# A nanobody on the strands and tail of an AsnC-family regulator

The surface this nanobody covers is a group of strands rich in aromatic and aliphatic side chains, together with a few charged residues, a short loop and the C-terminal tail. It belongs to a putative AsnC-family transcriptional regulator from Nitrososphaerota.

Target sequence: MCMINMSRAFVFLNCDIGAGPEIINEMKTIAGVSDAVQVSGIYDIVAKVTEESKENIVMLVKKIRRIDNVRSSLTMIVAEDSKSLAGAV

Starting nanobody: QVQLVETGGGSVQAGDSLTLSCAASERISNLVAVGWYRQVPGKEREPVAALYIVFDERNYADSVEGRFTISRDNAKNTMYLRMSSLKPEDTAVYYCAALAIRRTGRLETYWGQGTQVTVSS

Predicted complex (target, then binder):
């Protein structure tokens, strides 16, 4: 019996000043992005992403990076073991 | 650098409840995630519970789901692990952990020193 589990990630973004709301709205139209919010600190936006595989998460992040005014990103893959997240991405 | 100090460990009977606390040296709301791990001598440290801060999401190991609850108090800068229906198998050293973003944009994990929990039948 083969079981397929979804892969989850949080994607942290920096963006141009004032572009956050438009980027969030565009991200929420992308399949696989279930939520996105503005945050304070080193990054400006955090998105919650779910896909069928880590490879699909990478492809989804590439789509996000093509959005106008996105400057950089960091992808944190959520594993079944949160210890494996230390220094992952 | 995030410093973490666990308290609340001790010896209890099977079926009892116990709450662990973890005080953090920086604001929990600025962290990416916080969590609890445990280690039995001779075995690798294993995850117990995680709290992802921005979306307030909680994940639990299958062996503790429904019995353990991770929570936080931002005003006290402290996170908690409430453990109920404890079993002898829950006996371990429990470690608090925090995941933070460094200025370089990289993620880094910080650990507490651990607190012993012993559950007798």
């Amino acid at each position: 019996m083969c079981m397929i589990n979804m892969s989850r990630a949080f994607v942290f973004l920096n963006c141009d000043i004032g572009a956050g709301p438009e980027i969030i709205n565009e991200m929420k139209t992308i399949a696989g992005v279930s939520d996105a919010v503005q945050v304070s600190g080193i990054y400006d936006i955090v998105a919650k992403v779910t896909e069928e595989s880590k490879e699909n998460i990478v492809m989804l992040v590439k789509k996000i990076r093509r959005i106008d005014n996105v400057r950089s990103s960091l992808t944190m893959i959520v594993a079944e073991d949160s210890k494996s997240l230390a220094g992952a991405v | 650098q995030v410093q973490l100090v666990e308290t609340g460990g001790g010896s209890v009977q099977a079926g009892d409840s116990l709450t662990l606390s973890c005080a953090a040296s920086e604001r929990i709301s600025n962290l990416v995630a916080v969590g609890w791990y445990r280690q039995v001598p001779g075995k690798e440290r294993e995850p117990v519970a995680a709290l992802y801060i921005v979306f307030d999401e909680r994940n639990y190991a299958d062996s503790v789901e429904g019995r353990f609850t991770i929570s936080r108090d931002n005003a006290k800068n402290t996170m908690y692990l409430r453990m109920s229906s404890l079993k002898p198998e829950d006996t371990a050293v429990y470690y608090c952990a925090a995941l933070a973003i460094r200025r370089t944009g990289r993620l880094e994990t910080y650990w507490g020193q651990g607190t012993q929990v012993t559950v007798s039948s």

The structures here are computed, so every effect on binding is a prediction, not a measurement. Numbering runs sequentially along each chain and follows no antibody scheme. All mutations are in the binder, and each mutant is compared with its parent, the best design so far.

## CDR2 and the target's strands

Is a mutant with lysine in place of Tyr52 and tyrosine in place of Leu107 predicted to bind more strongly? No, it appears to bind far more weakly. In the parent, Tyr52 of CDR2 rests on target Phe10, Met76 and Val78, while Leu107 of CDR3 meets target Leu74 and Met76. The mutant cannot be placed reliably on the target. A charge on this greasy patch is plausibly costly, but the two mutations cannot be judged separately.

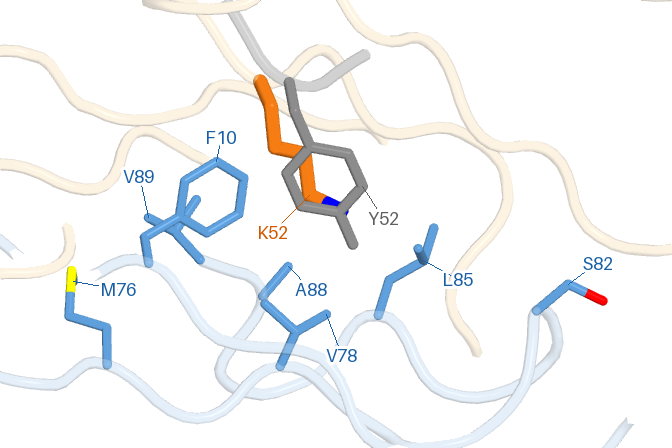
Lysine (orange) in place of Tyr52 (gray), with target residues including Phe10, Met76 and Val78 in blue. Dashes in these pictures mark polar contacts in a single prediction; the text goes by what most predictions agree on, which may be fewer bonds.

Would aspartate in place of Glu57 make a stronger or a weaker candidate? Stronger, the prediction suggests, and this mutant becomes the parent. Glu57 forms salt bridges with target Arg8 and Lys48. Aspartate, one methylene shorter, keeps only the Lys48 bridge but also lies against that lysine, and binder Leu107 gains contact with target Gly87. A snug fit of the acid may matter more than an extra salt bridge.

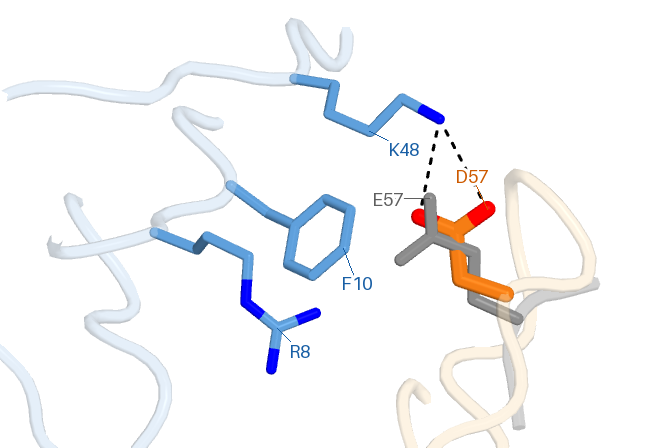
Aspartate in place of Glu57, with target Arg8, Phe10 and Lys48.

## CDR1 and CDR3 at the target's loop and tail

With glutamine in place of Ala33 and lysine in place of Arg103, does the binder attach better than before? No, it is predicted to attach far less well. In CDR1, glutamine presses on target Leu85, which alanine only grazes, while lysine brushes target Ile42 just as arginine does. Binder Pro47 gains target Lys83, but binder Tyr37 loses target Ser82, and binder Asn30 loses both its packing and its hydrogen bond to the backbone of target Ile42. Bulk at position 33 may displace CDR1, though either mutation could contribute.

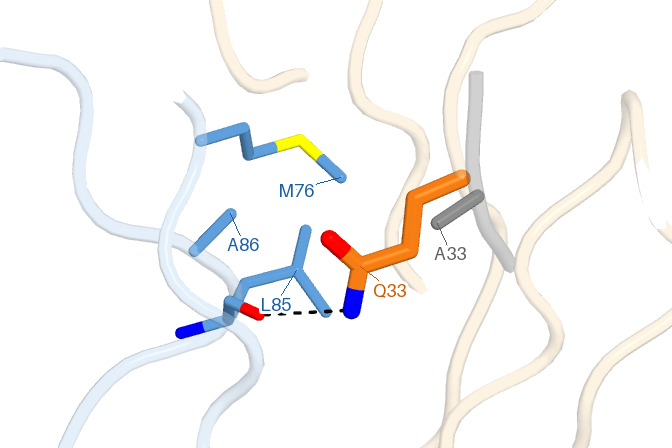
Glutamine in place of Ala33, with target Met76, Leu85 and Ala86.

Is valine in place of Gly105 predicted to strengthen binding? No, binding appears weaker. Both residues merely skim target Tyr43 and Leu74, so the added carbons find no real packing. Meanwhile binder Asn30 and Tyr37 again let go of target Ile42 and Ser82. Glycine may allow CDR3 a shape that a branched residue resists.

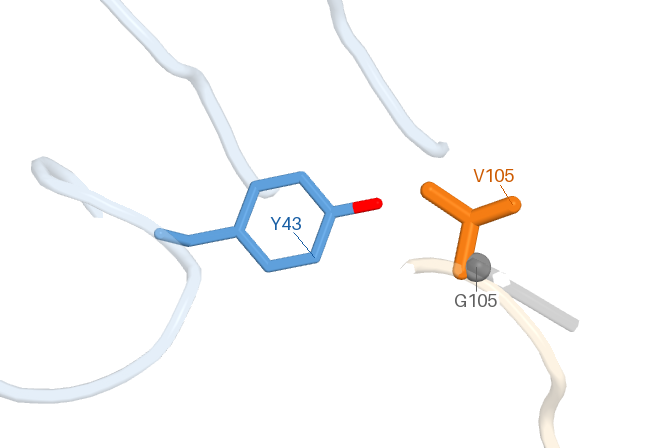
Valine in place of Gly105, with target Tyr43.

## CDR2 around target Phe10, Val46 and Lys48

Would phenylalanine in place of Tyr52, together with glutamate in place of Asp57, give a stronger or a weaker binder? Far weaker, by prediction. Phenylalanine keeps the ring on target Phe10 and Val78 and adds Met76, but has no hydroxyl to hydrogen-bond with the backbone of target Leu85. Glutamate regains the bridge to target Arg8 but no longer lies against Lys48, and contacts with target Ser82 and Gly87 disappear. Glutamate has already compared poorly with aspartate on its own, and the missing hydroxyl may add to that cost.

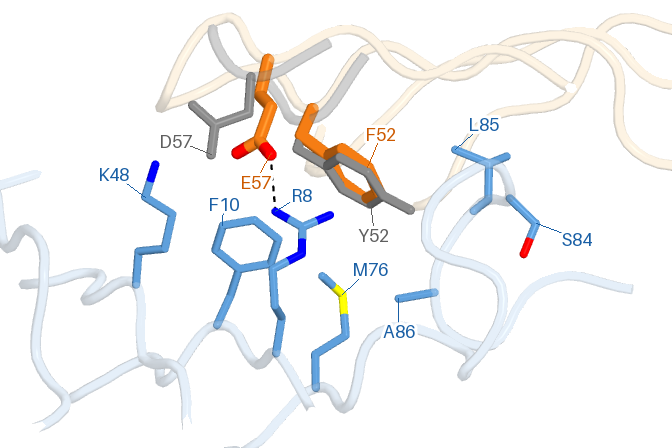
Phenylalanine in place of Tyr52 and glutamate in place of Asp57, with target residues including Arg8, Phe10, Lys48 and Leu85.

Does isoleucine in place of Val54 help the binder attach? No, its modelled attachment is poorer. Valine sits against target Val46, and isoleucine keeps that contact while also reaching target Phe12. The contacts do not explain the decline, but they show that touching more of the target need not help.

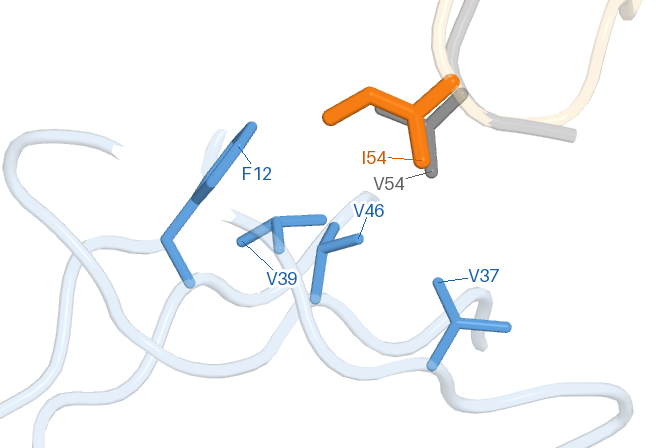
Isoleucine in place of Val54, with target Phe12, Val37, Val39 and Val46.

Is the mutant with glycine in place of Asp57 expected to bind more tightly? No, it appears to bind much more weakly. Glycine removes the side chain that lies against target Lys48 and pairs with its charge, and no dependable bound arrangement emerges. The acid probably helps anchor CDR2, and glycine may also loosen the loop.

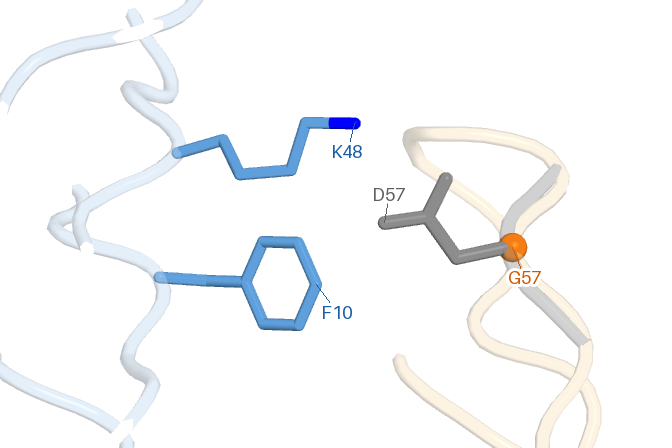
Glycine in place of Asp57, laid onto the parent's pose, with target Phe10 and Lys48.

## The stretch from target Tyr43 to the tail

Would threonine in place of Ile101, with lysine in place of Gly105, strengthen or weaken binding? It is predicted to weaken it greatly. Ile101 nestles among target Phe12, Tyr43 and Leu74, whereas the smaller, polar threonine keeps only Tyr43. Lysine adds a hydrogen bond to target Asn14 and leans on Ile42 and Tyr43, but binder Asn30 and Leu107 lose target Ile42 and Gly87. Lost hydrophobic packing may outweigh the gains, although neither mutation is tested alone.

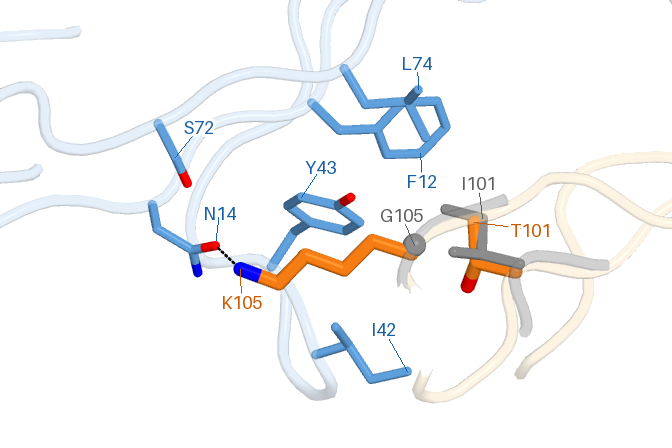
Threonine in place of Ile101 and lysine in place of Gly105, with target residues including Phe12, Asn14, Ile42, Tyr43 and Leu74.

Does the binder hold on better with methionine in place of Ala33? No, it is expected to hold less well. Methionine makes fuller contact with target Leu85, but binder Tyr52 loses its hydrogen bond to that residue's backbone, and binder Asn30 comes away from target Ile42. The glutamine mutant shows the same loss at Asn30, which suggests that size, more than polarity, is the difficulty at position 33.

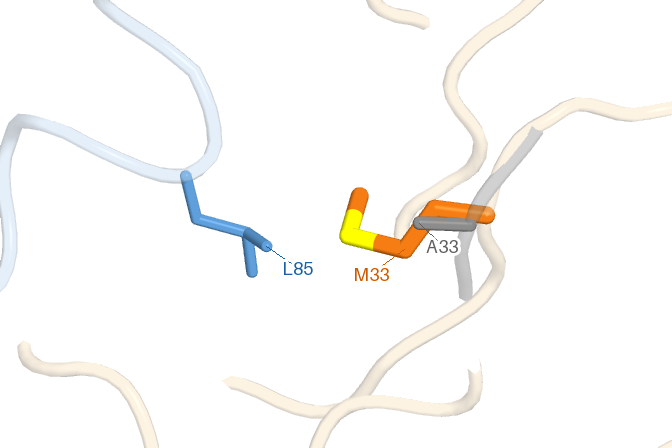
Methionine in place of Ala33, with target Leu85.

Is tyrosine in place of Ile101 predicted to improve binding? No, the mutant appears far weaker. The ring keeps target Phe12 and Tyr43 but trades Leu74 for Ile42. Although binder Asp57 gains a bridge to target Arg8, binder Leu99 loses target Ala86, and binder Leu107 loses target Gly87 and Ala88. A large ring here may lever CDR3 away from the tail.

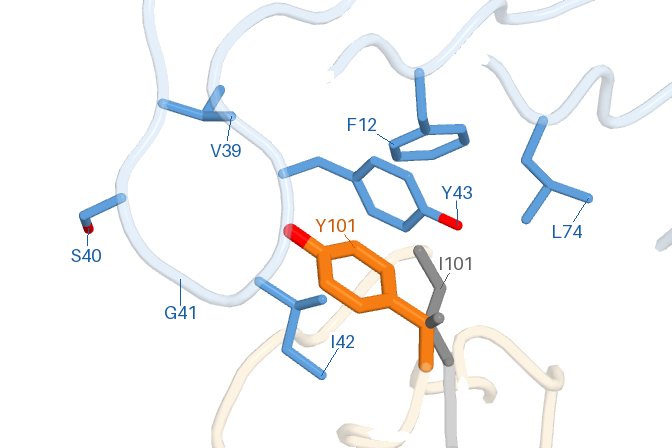
Tyrosine in place of Ile101, with target residues including Phe12, Ile42, Tyr43 and Leu74.

Would isoleucine in place of Thr109 make a stronger or a weaker candidate? Weaker, according to the prediction. Near the end of CDR3, threonine lightly touches target Ser84, whereas isoleucine settles on Leu85. Binder Asn30 loses its hydrogen bond to target Ile42, and contacts with target Ser82 and Gly87 go too. As at position 33, new packing on Leu85 seems to come at the expense of other contacts.

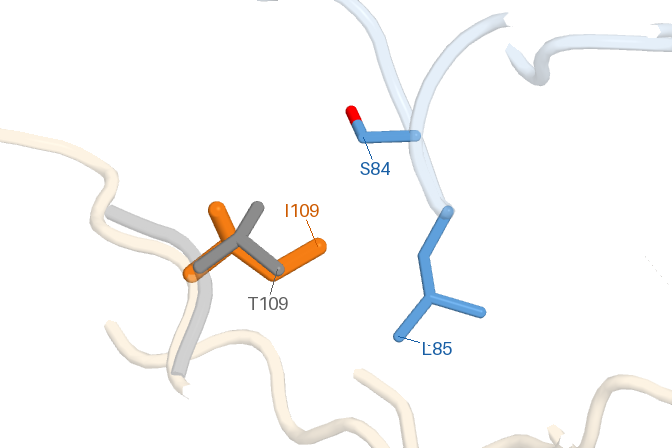
Isoleucine in place of Thr109, with target Ser84 and Leu85.

## Aliphatic contacts at target Val46 and Leu85

With alanine in place of Val54, does the binder attach better? No, its computed attachment is weaker. Alanine scarcely reaches target Val37 and Val46, so the packing on Val46 is lost, and binder Leu107 parts from target Gly87. Since isoleucine also falls short, valine seems the best-fitting size of the three.

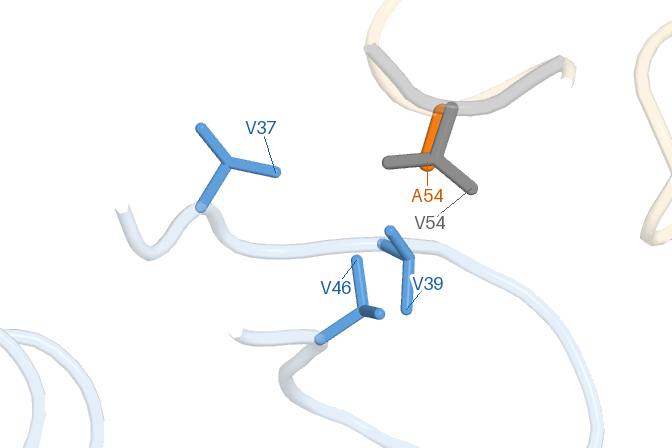
Alanine in place of Val54, with target Val37, Val39 and Val46.

Is a mutant with valine in place of Leu99 and tyrosine in place of Arg102 predicted to bind more strongly? Yes, it appears to, and both CDR3 mutations pass into the new parent. Valine keeps target Leu85 but gives up Met76 and Ala86. Tyrosine only grazes target Ile42 and Tyr43, much as arginine grazes Ile42. Binder Asn30 loses its hydrogen bond to target Ile42, yet binder Tyr37 gains target Asp81, and binder Tyr52 gains target Glu80 and Leu85. The tail may be settling closer to the binder, but neither mutation can be credited alone.

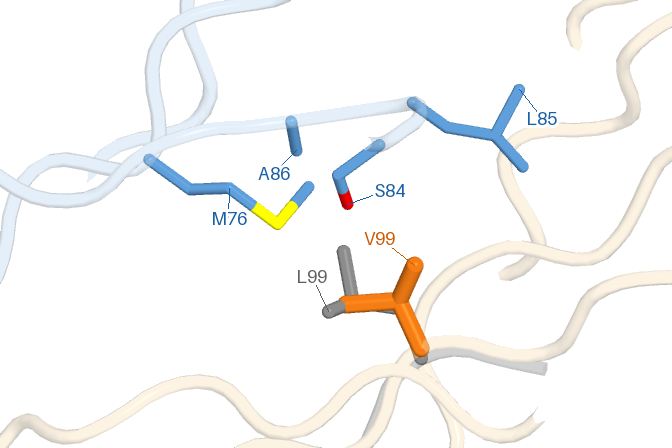
Valine in place of Leu99, with target Met76, Ser84, Leu85 and Ala86.

## The target's short loop and neighbouring strands

Would arginine in place of Asn30 yield a stronger or a weaker binder? A weaker one, as modelled. Asn30 in CDR1 rests on target Ile42, while arginine finds no lasting partner. In the binder's framework, Tyr37 shifts from target Asp81 and Ser82 to Lys83 and Ser84, losing a hydrogen bond to the Asp81 backbone, and binder Glu44 picks up target Lys83. A compact, neutral residue probably suits the nonpolar Ile42 better than a long, charged one.

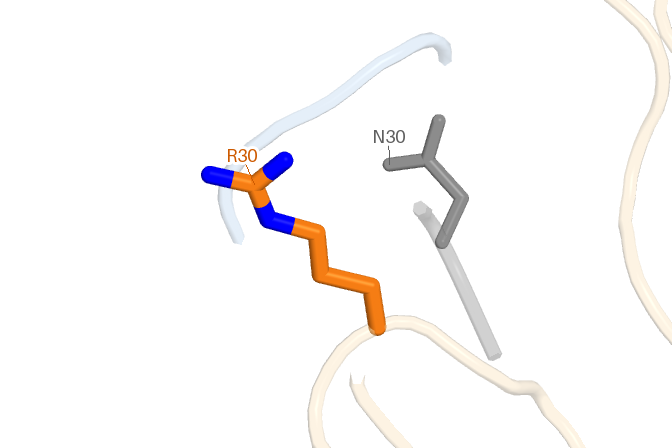
Arginine in place of Asn30, with the parent laid onto the mutant's pose and no target residue near enough to draw.

Does aspartate in place of Gly105 improve attachment? No, the binder is predicted to attach less well. Aspartate, like glycine, only skims target Tyr43 and Leu74, and the faint contact with Ala88 disappears. The binder gains contacts with target Ile42, Ser82 and Ser84, but its Tyr37 loses target Asp81 and its Pro47 loses target Glu80. With valine also disfavored, the loop may need glycine's flexibility.

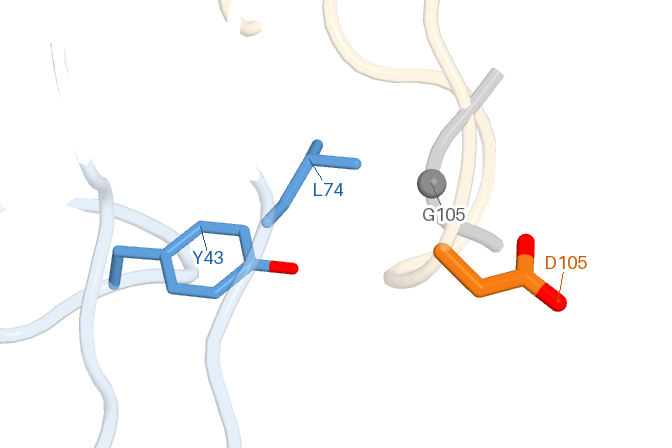
Aspartate in place of Gly105, with target Tyr43 and Leu74.

Is a mutant with aspartate in place of both Phe55 and Asn59 predicted to bind more strongly? No, it appears far weaker. In the parent's CDR2, Phe55 lies across target Phe10, Asp35 to Val37, and Val46 to Lys48, while Asn59 hydrogen-bonds with target Arg8 and Glu80. The mutant's position on the target is uncertain. Losing the ring and bringing acids near target Asp35 and Glu80 could both hurt, and their shares are unknown.

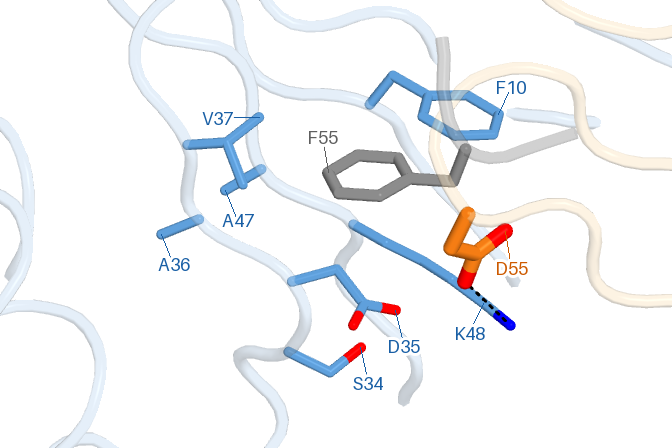
Aspartate in place of Phe55, with target residues including Phe10, Asp35, Val37 and Lys48.

## The whole interface

The best design carries aspartate in place of Glu57, valine in place of Leu99 and tyrosine in place of Arg102. It is predicted to bind far better than the starting nanobody, and its interface is modelled with confidence.

Final sequence: QVQLVETGGGSVQAGDSLTLSCAASERISNLVAVGWYRQVPGKEREPVAALYIVFDDRNYADSVEGRFTISRDNAKNTMYLRMSSLKPEDTAVYYCAAVAIYRTGRLETYWGQGTQVTVSS

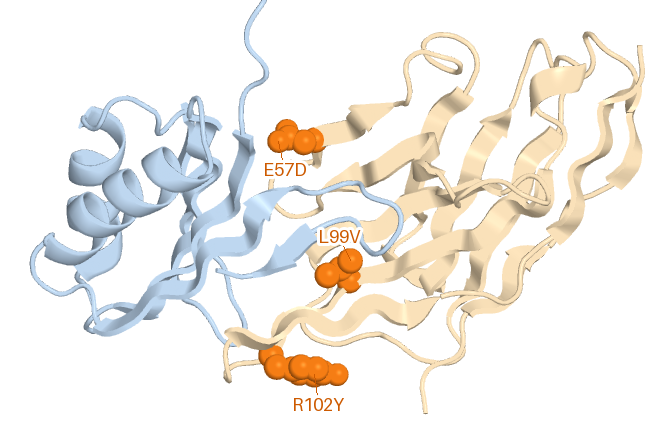
The final complex, with the target in pale blue, the binder in pale orange and the side chains that differ from the start as orange spheres.

The predictions favor a binder that covers the target's strands with closely sized hydrophobic residues: an aromatic ring at position 55, valine at 54 against target Val46, and isoleucine at 101 among target Phe12, Tyr43 and Leu74. Beside this core they favor a short acid at 57, which in the final design pairs with both target Arg8 and Lys48.

The tail is held by binder Tyr37 and Tyr52, which combine ring packing with hydrogen bonds to its backbone, supported by binder Asn59, Val99, Leu107 and Thr109. Val99 and Tyr102 are favored as a pair. Around the edges, the predictions prefer the binder's compact Asn30, Ala33 and Gly105.

They argue against charged replacements for the CDR2 rings, though these appear only in double mutants, and against removing the acid at 57. They also discourage adding bulk merely to gain a contact, since the gain often comes with losses along the target's loop or tail.